Interviewer: The target is a chorismate mutase from Spirochaetota, possibly just one domain: MPILKKLLDVRGAISFKEDNYSSIESAILKFFSVFFNKNKLKNANILSVIVVAPPSLKSCYPCSILRKNGFTFPCITVSDILVDGTPQNILRFLIRIKSHRKVEALYLEEAENLLRNIDKNNTES

The starting binder is an 81-residue minibinder: NKKLAKKFLKLGWKIVKADDDEDEAKARKQFMKALSKIKGPKYKKKIIKVLEEAAEKDDEDKNDEVAATIDKIIAEDKAAN

Backbone model:
């Protein structure tokens, strides 16, 4: 583990409105703008990102959007599994970070509802 | 010995604030070189811990306090080794 920085794995999620480039781009950029600002992060803090997309997503590759917008960290997009009742308009993120600060998970828009409901209903994921 | 304590602190903040991997690696190399002047492994660990706690708080207004703590650790290393 590097001196003065901790290795962290941090989760996040945001909803998107429609399966098209503009909506996916808006969701991704909002998520990362808020995440970086809230946690005072720079690209150098991010070791890697896995984007978990719903299996129905057809419009674009989320990681291509990140690269085009100056996010140079390694990124791969994977498909989620289909579980009955799971929303199909959520992008989920697993972010590996090196940081001298604590970094908090971030759940935005409709993804906030998933976070608030997890402990209440004892429904997992 | 205040000079060495301030060097540890300066290099610690350089590591924390590095904009890319190349700048971070350079600062880490300089930090490890400075750390090699500390003889006891116990005291190397103490200096690192003090710096890690200061970095987590992200408060440069406390630099004088942190430097004084490190200077004391350096003096203890010299007395023991």
């Amino acid at each position: 583990m590097p001196i003065l920085k901790k290795l962290l794995d941090v989760r996040g999620a945001i909803s998107f409105k429609e399966d098209n480039y503009s909506s996916i781009e808006s969701a991704i950029l909002k998520f990362f703008s808020v995440f970086f600002n809230k946690n005072k992060l720079k690209n150098a803090n991010i070791l890697s990102v896995i984007v978990v997309a719903p299996p129905s997503l057809k419009s674009c590759y989320p990681c291509s959007i990140l690269r085009k917008n100056g996010f140079t960290f390694p990124c791969i997009t994977v498909s989620d599994i289909l579980v009955d009742g799971t929303p199909q308009n959520i992008l989920r993120f697993l972010i590996r970070i090196k940081s001298h600060r604590k970094v908090e998970a971030l759940y935005l828009e409709e993804a906030e509802n998933l976070l608030r409901n997890i402990d209440k209903n004892n429904t997992e994921s | 010995n205040k000079k060495l304590a301030k060097k540890f602190l300066k290099l610690g903040w350089k590591i924390v604030k590095a904009d890319d991997d190349e700048d971070e690696a350079k600062a880490r190399k300089q930090f490890m070189k400075a750390l090699s002047k500390i003889k006891g492994p116990k005291y190397k660990k103490k200096i690192i811990k003090v710096l890690e706690e200061a970095a987590e708080k992200d408060d440069e207004d406390k630099n004088d306090e942190v430097a004084a703590t490190i200077d004391k650790i350096i003096a203890e290393d010299k007395a023991a080794n």

Where do they meet?

Designer: At the target's N-terminal stretch, P2 to K6, and nearby K42, K98, H100 and R101. The site offers hydrophobic I3 and L4 amid many positive charges. Nothing here is assayed: all structures and effects on binding are a model's predictions.

Interviewer: Each trial changes the best binder so far, the reference. Would you expect A18M+R28E+D59L+T69A to bind less well than the start?

Designer: No, better binding is predicted, and this becomes the reference. Loop residue 18 trades a faint touch on target A44 for a backbone hydrogen bond to target K5. In helix 2, residue 28 keeps its hydrogen bond to the target's I3 backbone and shifts its packing from P2 to I3. Glutamate plausibly suits these positive surroundings better than arginine. Positions 59 and 69 make no lasting contact, and no single change can take the credit.

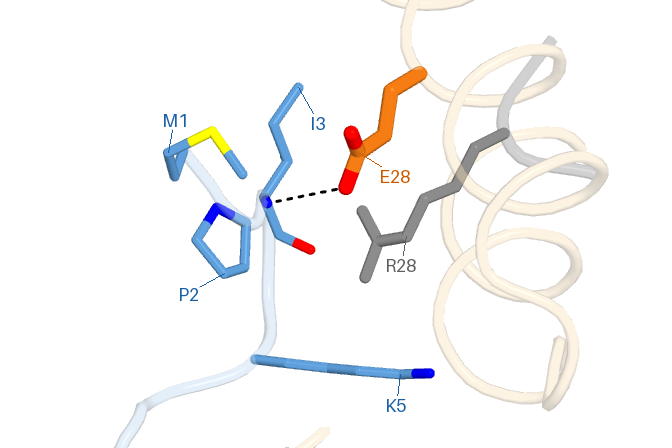
R28E beside target M1, P2, I3 and K5, with the old side chain gray, the new one orange and target residues blue. These views use one predicted model apiece and draw its polar contacts as dashes; the text counts only contacts that most of the models share.

Interviewer: Would ordering K17I+E28I+I48V+E52A give me a better binder?

Designer: No, a worse one is predicted, so the reference stands. Isoleucine at 28 still rests against target I3, but its side chain cannot hydrogen-bond. Alanine at 52, in helix 3, hardly reaches target L4. Those losses may outweigh V48's new contact with target I3.

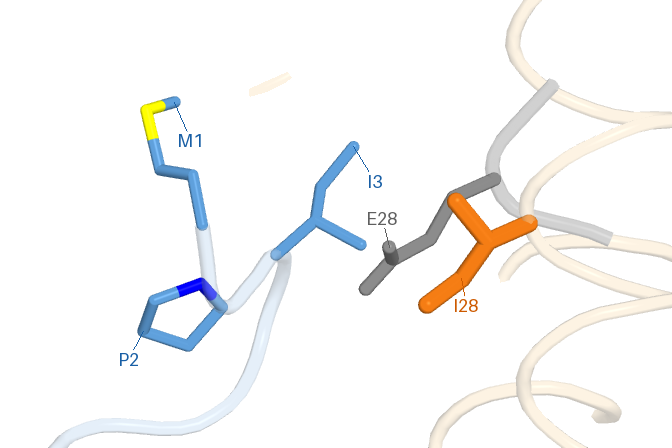
E28I near target M1, P2 and I3.

Interviewer: How would V16E+E24D+E28V change engagement with the target?

Designer: It weakens greatly in the model, which finds no reliable placement. The changes put charge where V16, in helix 1, meets target L4 and H100, shorten the acid that reaches target K5 and K98, and remove residue 28's hydrogen-bonding group. Any could be responsible.

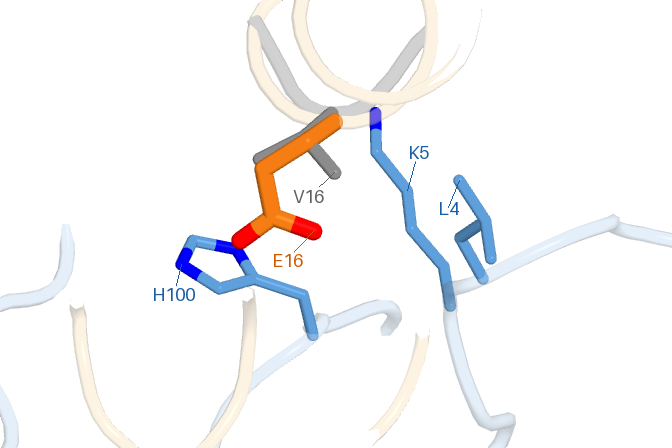
V16E laid onto the reference's pose, with target L4, K5 and H100.

Interviewer: Tell me if M18D+E52V+D58Y compromises binding.

Designer: Yes, severely, by prediction, and the docking becomes uncertain. In the reference, loop residue D58 hydrogen-bonds to target H100 and forms a salt bridge with R101. Tyrosine lacks that charge, though disturbing M18, or E52 beside target L4, may matter too.

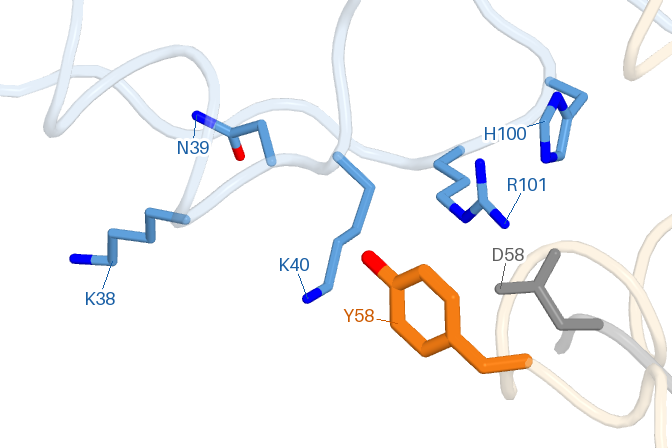
D58Y among target K38, N39, K40, H100 and R101.

Interviewer: Is weaker binding predicted for D19N+L51Y?

Designer: Yes, it is predicted to be much weaker, with no trustworthy pose. Loop residue D19 pairs with target K42 and touches A44; asparagine keeps the shape but drops the charge. Tyrosine may also crowd the spot where L51, in helix 3, meets target L4.

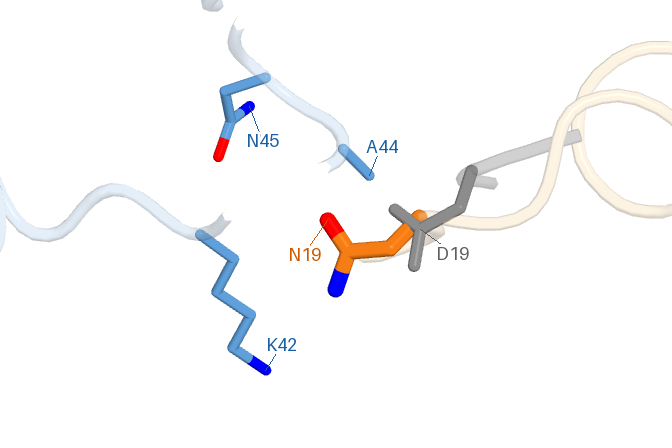
D19N near target K42, A44 and N45.

Interviewer: Is D19S+E52D+E56S a better binder to order?

Designer: No, it is predicted to be worse. D52 gains a salt bridge to target K6 but gives up packing against L4. Serine at 19 loses the pairing with target K42, and serine at 56 loses contact with target K102. One new bridge apparently cannot compensate.

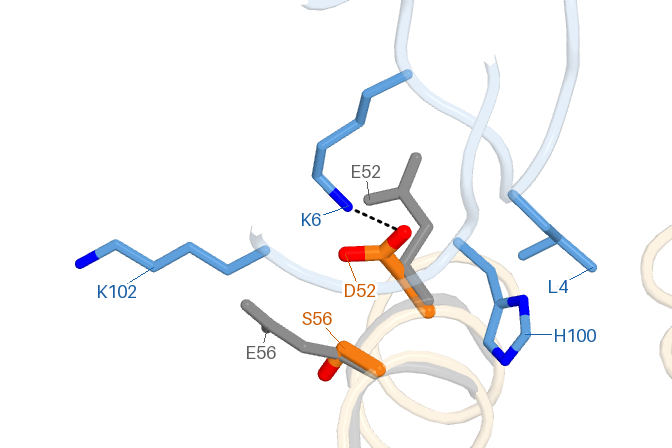
E56S and E52D with target L4, K6, H100 and K102.

Interviewer: What does D19M+D21N+D58R do to engagement?

Designer: Predicted engagement falls sharply, and no convincing complex forms. These aspartates pair with target K42, K98 and R101 respectively. All lose their charge, and arginine at 58 would likely repel the former partner.

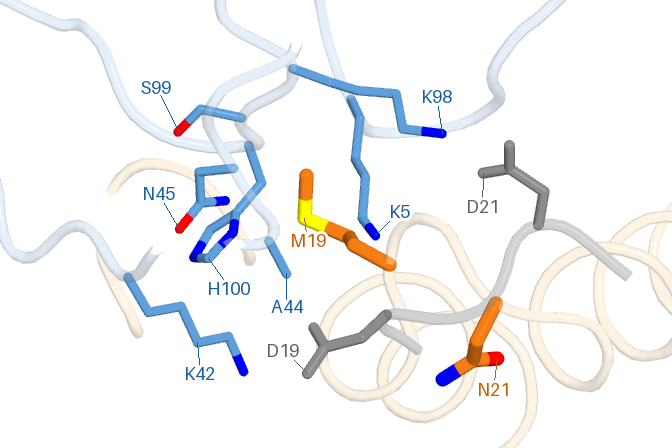
D19M and D21N laid onto the reference's pose, near target K5, K42, A44, K98 and H100.

Interviewer: Does D19Y+E56D compromise binding?

Designer: Yes, it is predicted to weaken. Tyrosine lies against target K5, A44 and N45 and hydrogen-bonds to N45, while D56 bonds to the target's K102 backbone. But the bridge to target K42 disappears, as does binder L51's contact with target L4. New contacts need not be worth the ones they replace.

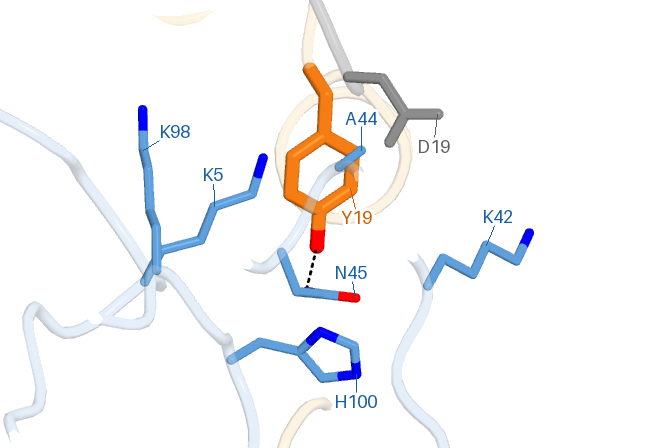
D19Y with target K5, K42, A44 and N45.

Interviewer: Would you expect V16N+D19K to bind less well?

Designer: Yes, far less well, and the model cannot place it dependably. Asparagine makes the contact with target L4 and H100 polar, while lysine brings a like charge to target K42. Both are plausible penalties.

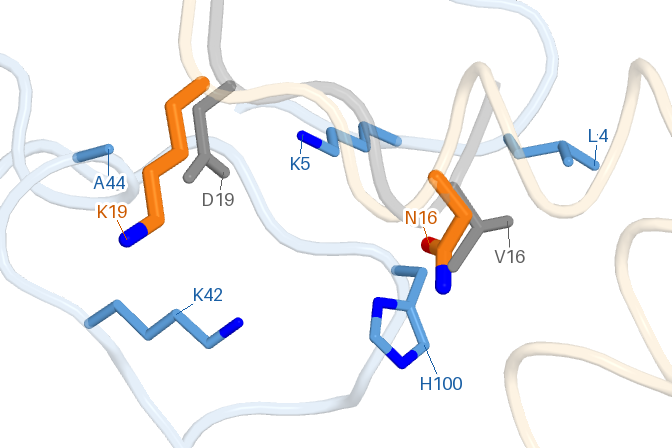
V16N and D19K near target L4, K5, K42, A44 and H100.

Interviewer: Would ordering M32L+E76K get me a better binder?

Designer: Yes, a better one is predicted, and it becomes the reference. Leucine in helix 2 keeps methionine's contact with target I3, perhaps fitting with less flexibility. Residue 76, in helix 4, has no persistent target contact either way. Binder D58 also gains a bridge to target K40. Which change helps is unresolved.

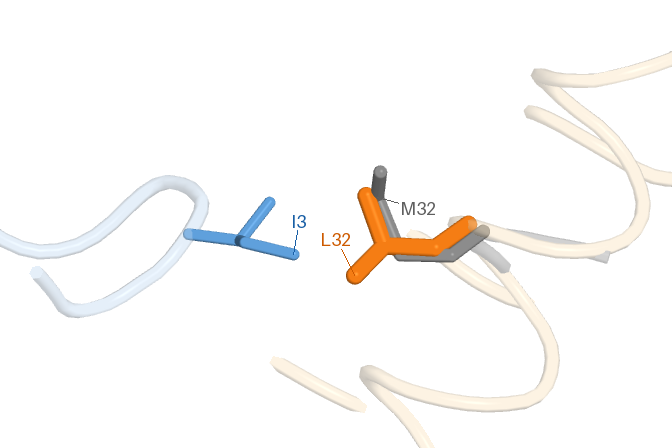
M32L beside target I3.

Interviewer: How would F8L+K44R+V66I affect engagement?

Designer: It strengthens in the model, so these changes carry forward too. They sit in helices 1, 3 and 4, none steadily touching the target, and binder D58's bridge to target K40 is lost. The contacts do not explain the gain; an effect on the binder's own fold is one possibility.

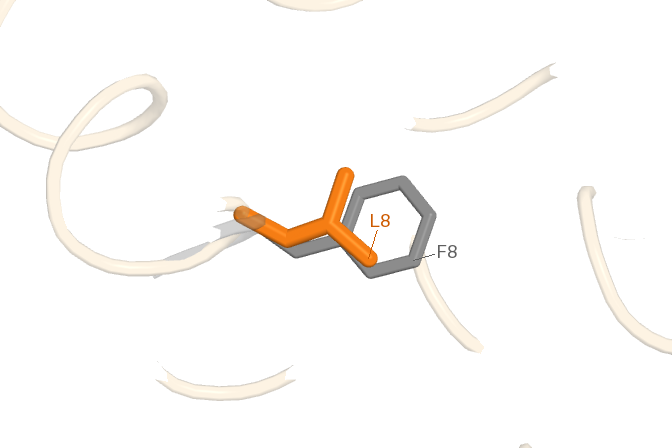
F8L, with no target residue close enough to draw.

Interviewer: Tell me whether D19W+L51R+E52M compromises binding.

Designer: Yes, heavily, in the prediction, leaving no credible pose. Tryptophan cannot form a salt bridge with target K42, and arginine puts charge where leucine meets hydrophobic target L4. Methionine's effect, also beside L4, cannot be separated out.

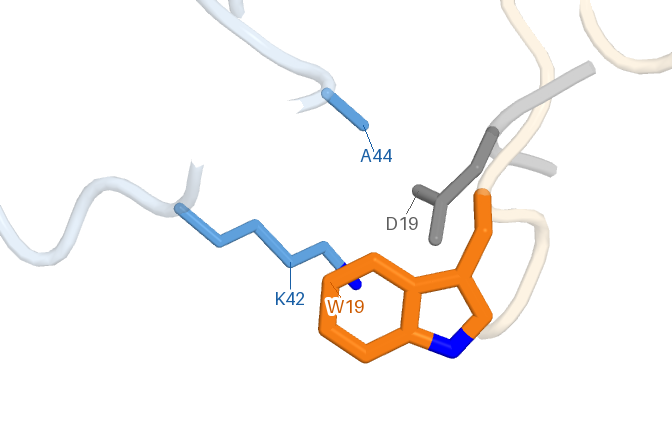
D19W laid onto the reference's pose, with target K42 and A44.

Interviewer: Is E28K+I48E+A55V expected to bind less well than the reference?

Designer: Yes, much weaker binding is predicted. Residue 28 abandons target I3 and its backbone for M1, and E48 meets target P2. Valine at 55 adds target L4 to its H100 contact, yet binder I15, E52 and E56 lose packing, suggesting a shifted fit.

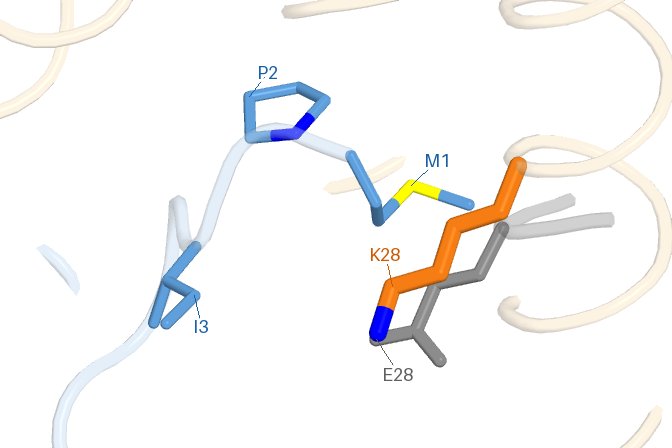
E28K near target M1, P2 and I3.

Interviewer: Would I get a better binder by ordering E24W+E28D+E52T?

Designer: No, the forecast is far worse. Tryptophan exchanges the salt bridges to target K5 and K98 for contact with M1 and P2, and threonine only grazes target L4. D28 retains the hydrogen bond to target I3, so that bond alone is evidently insufficient.

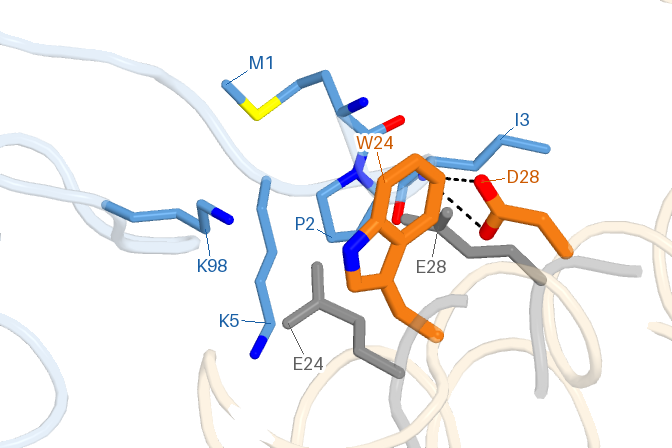
E24W and E28D with target M1, P2, I3, K5 and K98.

Interviewer: How does F31M+L51Y alter engagement?

Designer: It is predicted to weaken greatly. F31, in helix 2, covers target I3; methionine does not, and binder I15 loses that contact too. Y51 still meets target L4, so the uncovered I3 is a likely culprit, although both trials containing L51Y fare badly.

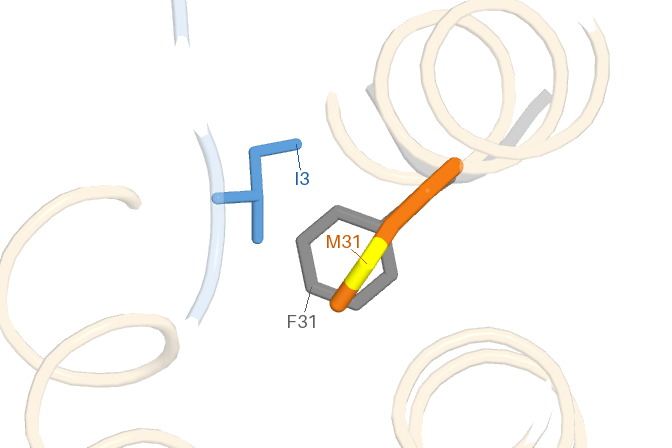
F31M beside target I3.

Interviewer: Is binding compromised by E24P+E56A?

Designer: Yes, badly, according to the model. Proline loses the bridges to target K5 and K98 and may distort helix 2, while alanine loses one to target K102. Binder D21's bridge to K98 and I15's backbone bond to K5 also vanish.

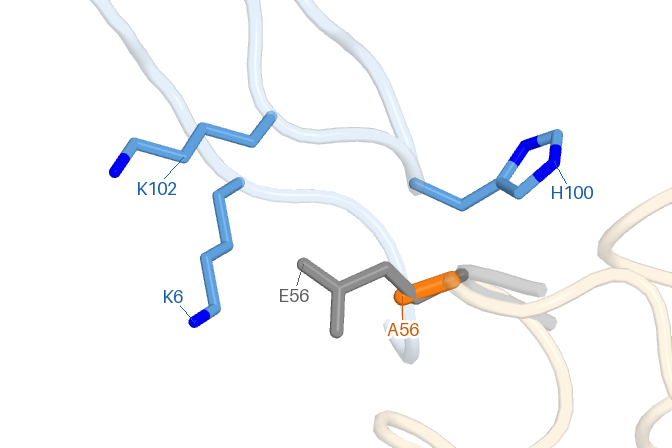
E56A near target K6, H100 and K102.

Interviewer: Would you expect G12W+V16D+D19E+E52V to bind less well?

Designer: Yes, far less well in the prediction, with no dependable placement. Tryptophan adds bulk in helix 1 near target L4, aspartate charges a hydrophobic contact, and valine alters another neighbour of L4. D19E keeps its charge, but cannot be judged in this company.

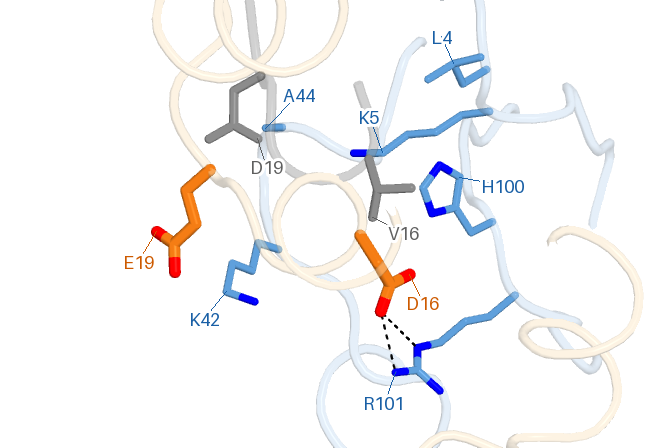
V16D and D19E with target L4, K5, K42, A44, H100 and R101.

Interviewer: Which design comes out best overall?

Designer: The one carrying A18M+R28E+D59L+T69A, M32L+E76K and F8L+K44R+V66I. It is predicted to bind far better than the start, with a confidently modelled interface: NKKLAKKLLKLGWKIVKMDDDEDEAKAEKQFLKALSKIKGPKYRKKIIKVLEEAAEKDLEDKNDEIAAAIDKIIAKDKAAN

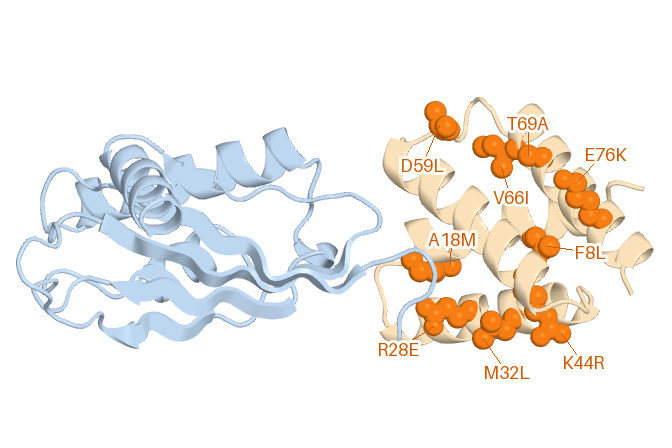
The whole final complex, target pale blue and binder pale orange, with side chains that differ from the start as orange spheres.

Interviewer: What does this target want from a binder?

Designer: The predictions favor a hydrophobic grip surrounded by acids. Binder I15, F31 and L32 cover target I3; V16, L51 and the stem of E52 meet target L4; V16 and small A55 rest against target H100. Binder I15 and M18 hydrogen-bond through the backbone to target K5, and E28 bonds to the target's I3 backbone.

Around that, they favor binder D19 for target K42, D21 and E24 for K98, E24 also for K5, E56 for K102, and D58 for H100 and R101. They disfavor removing or reversing those charges, polar side chains at 16, tyrosine or arginine at 51, and giving up the ring at 31. Since every trial combines changes, these preferences are inferences from groups.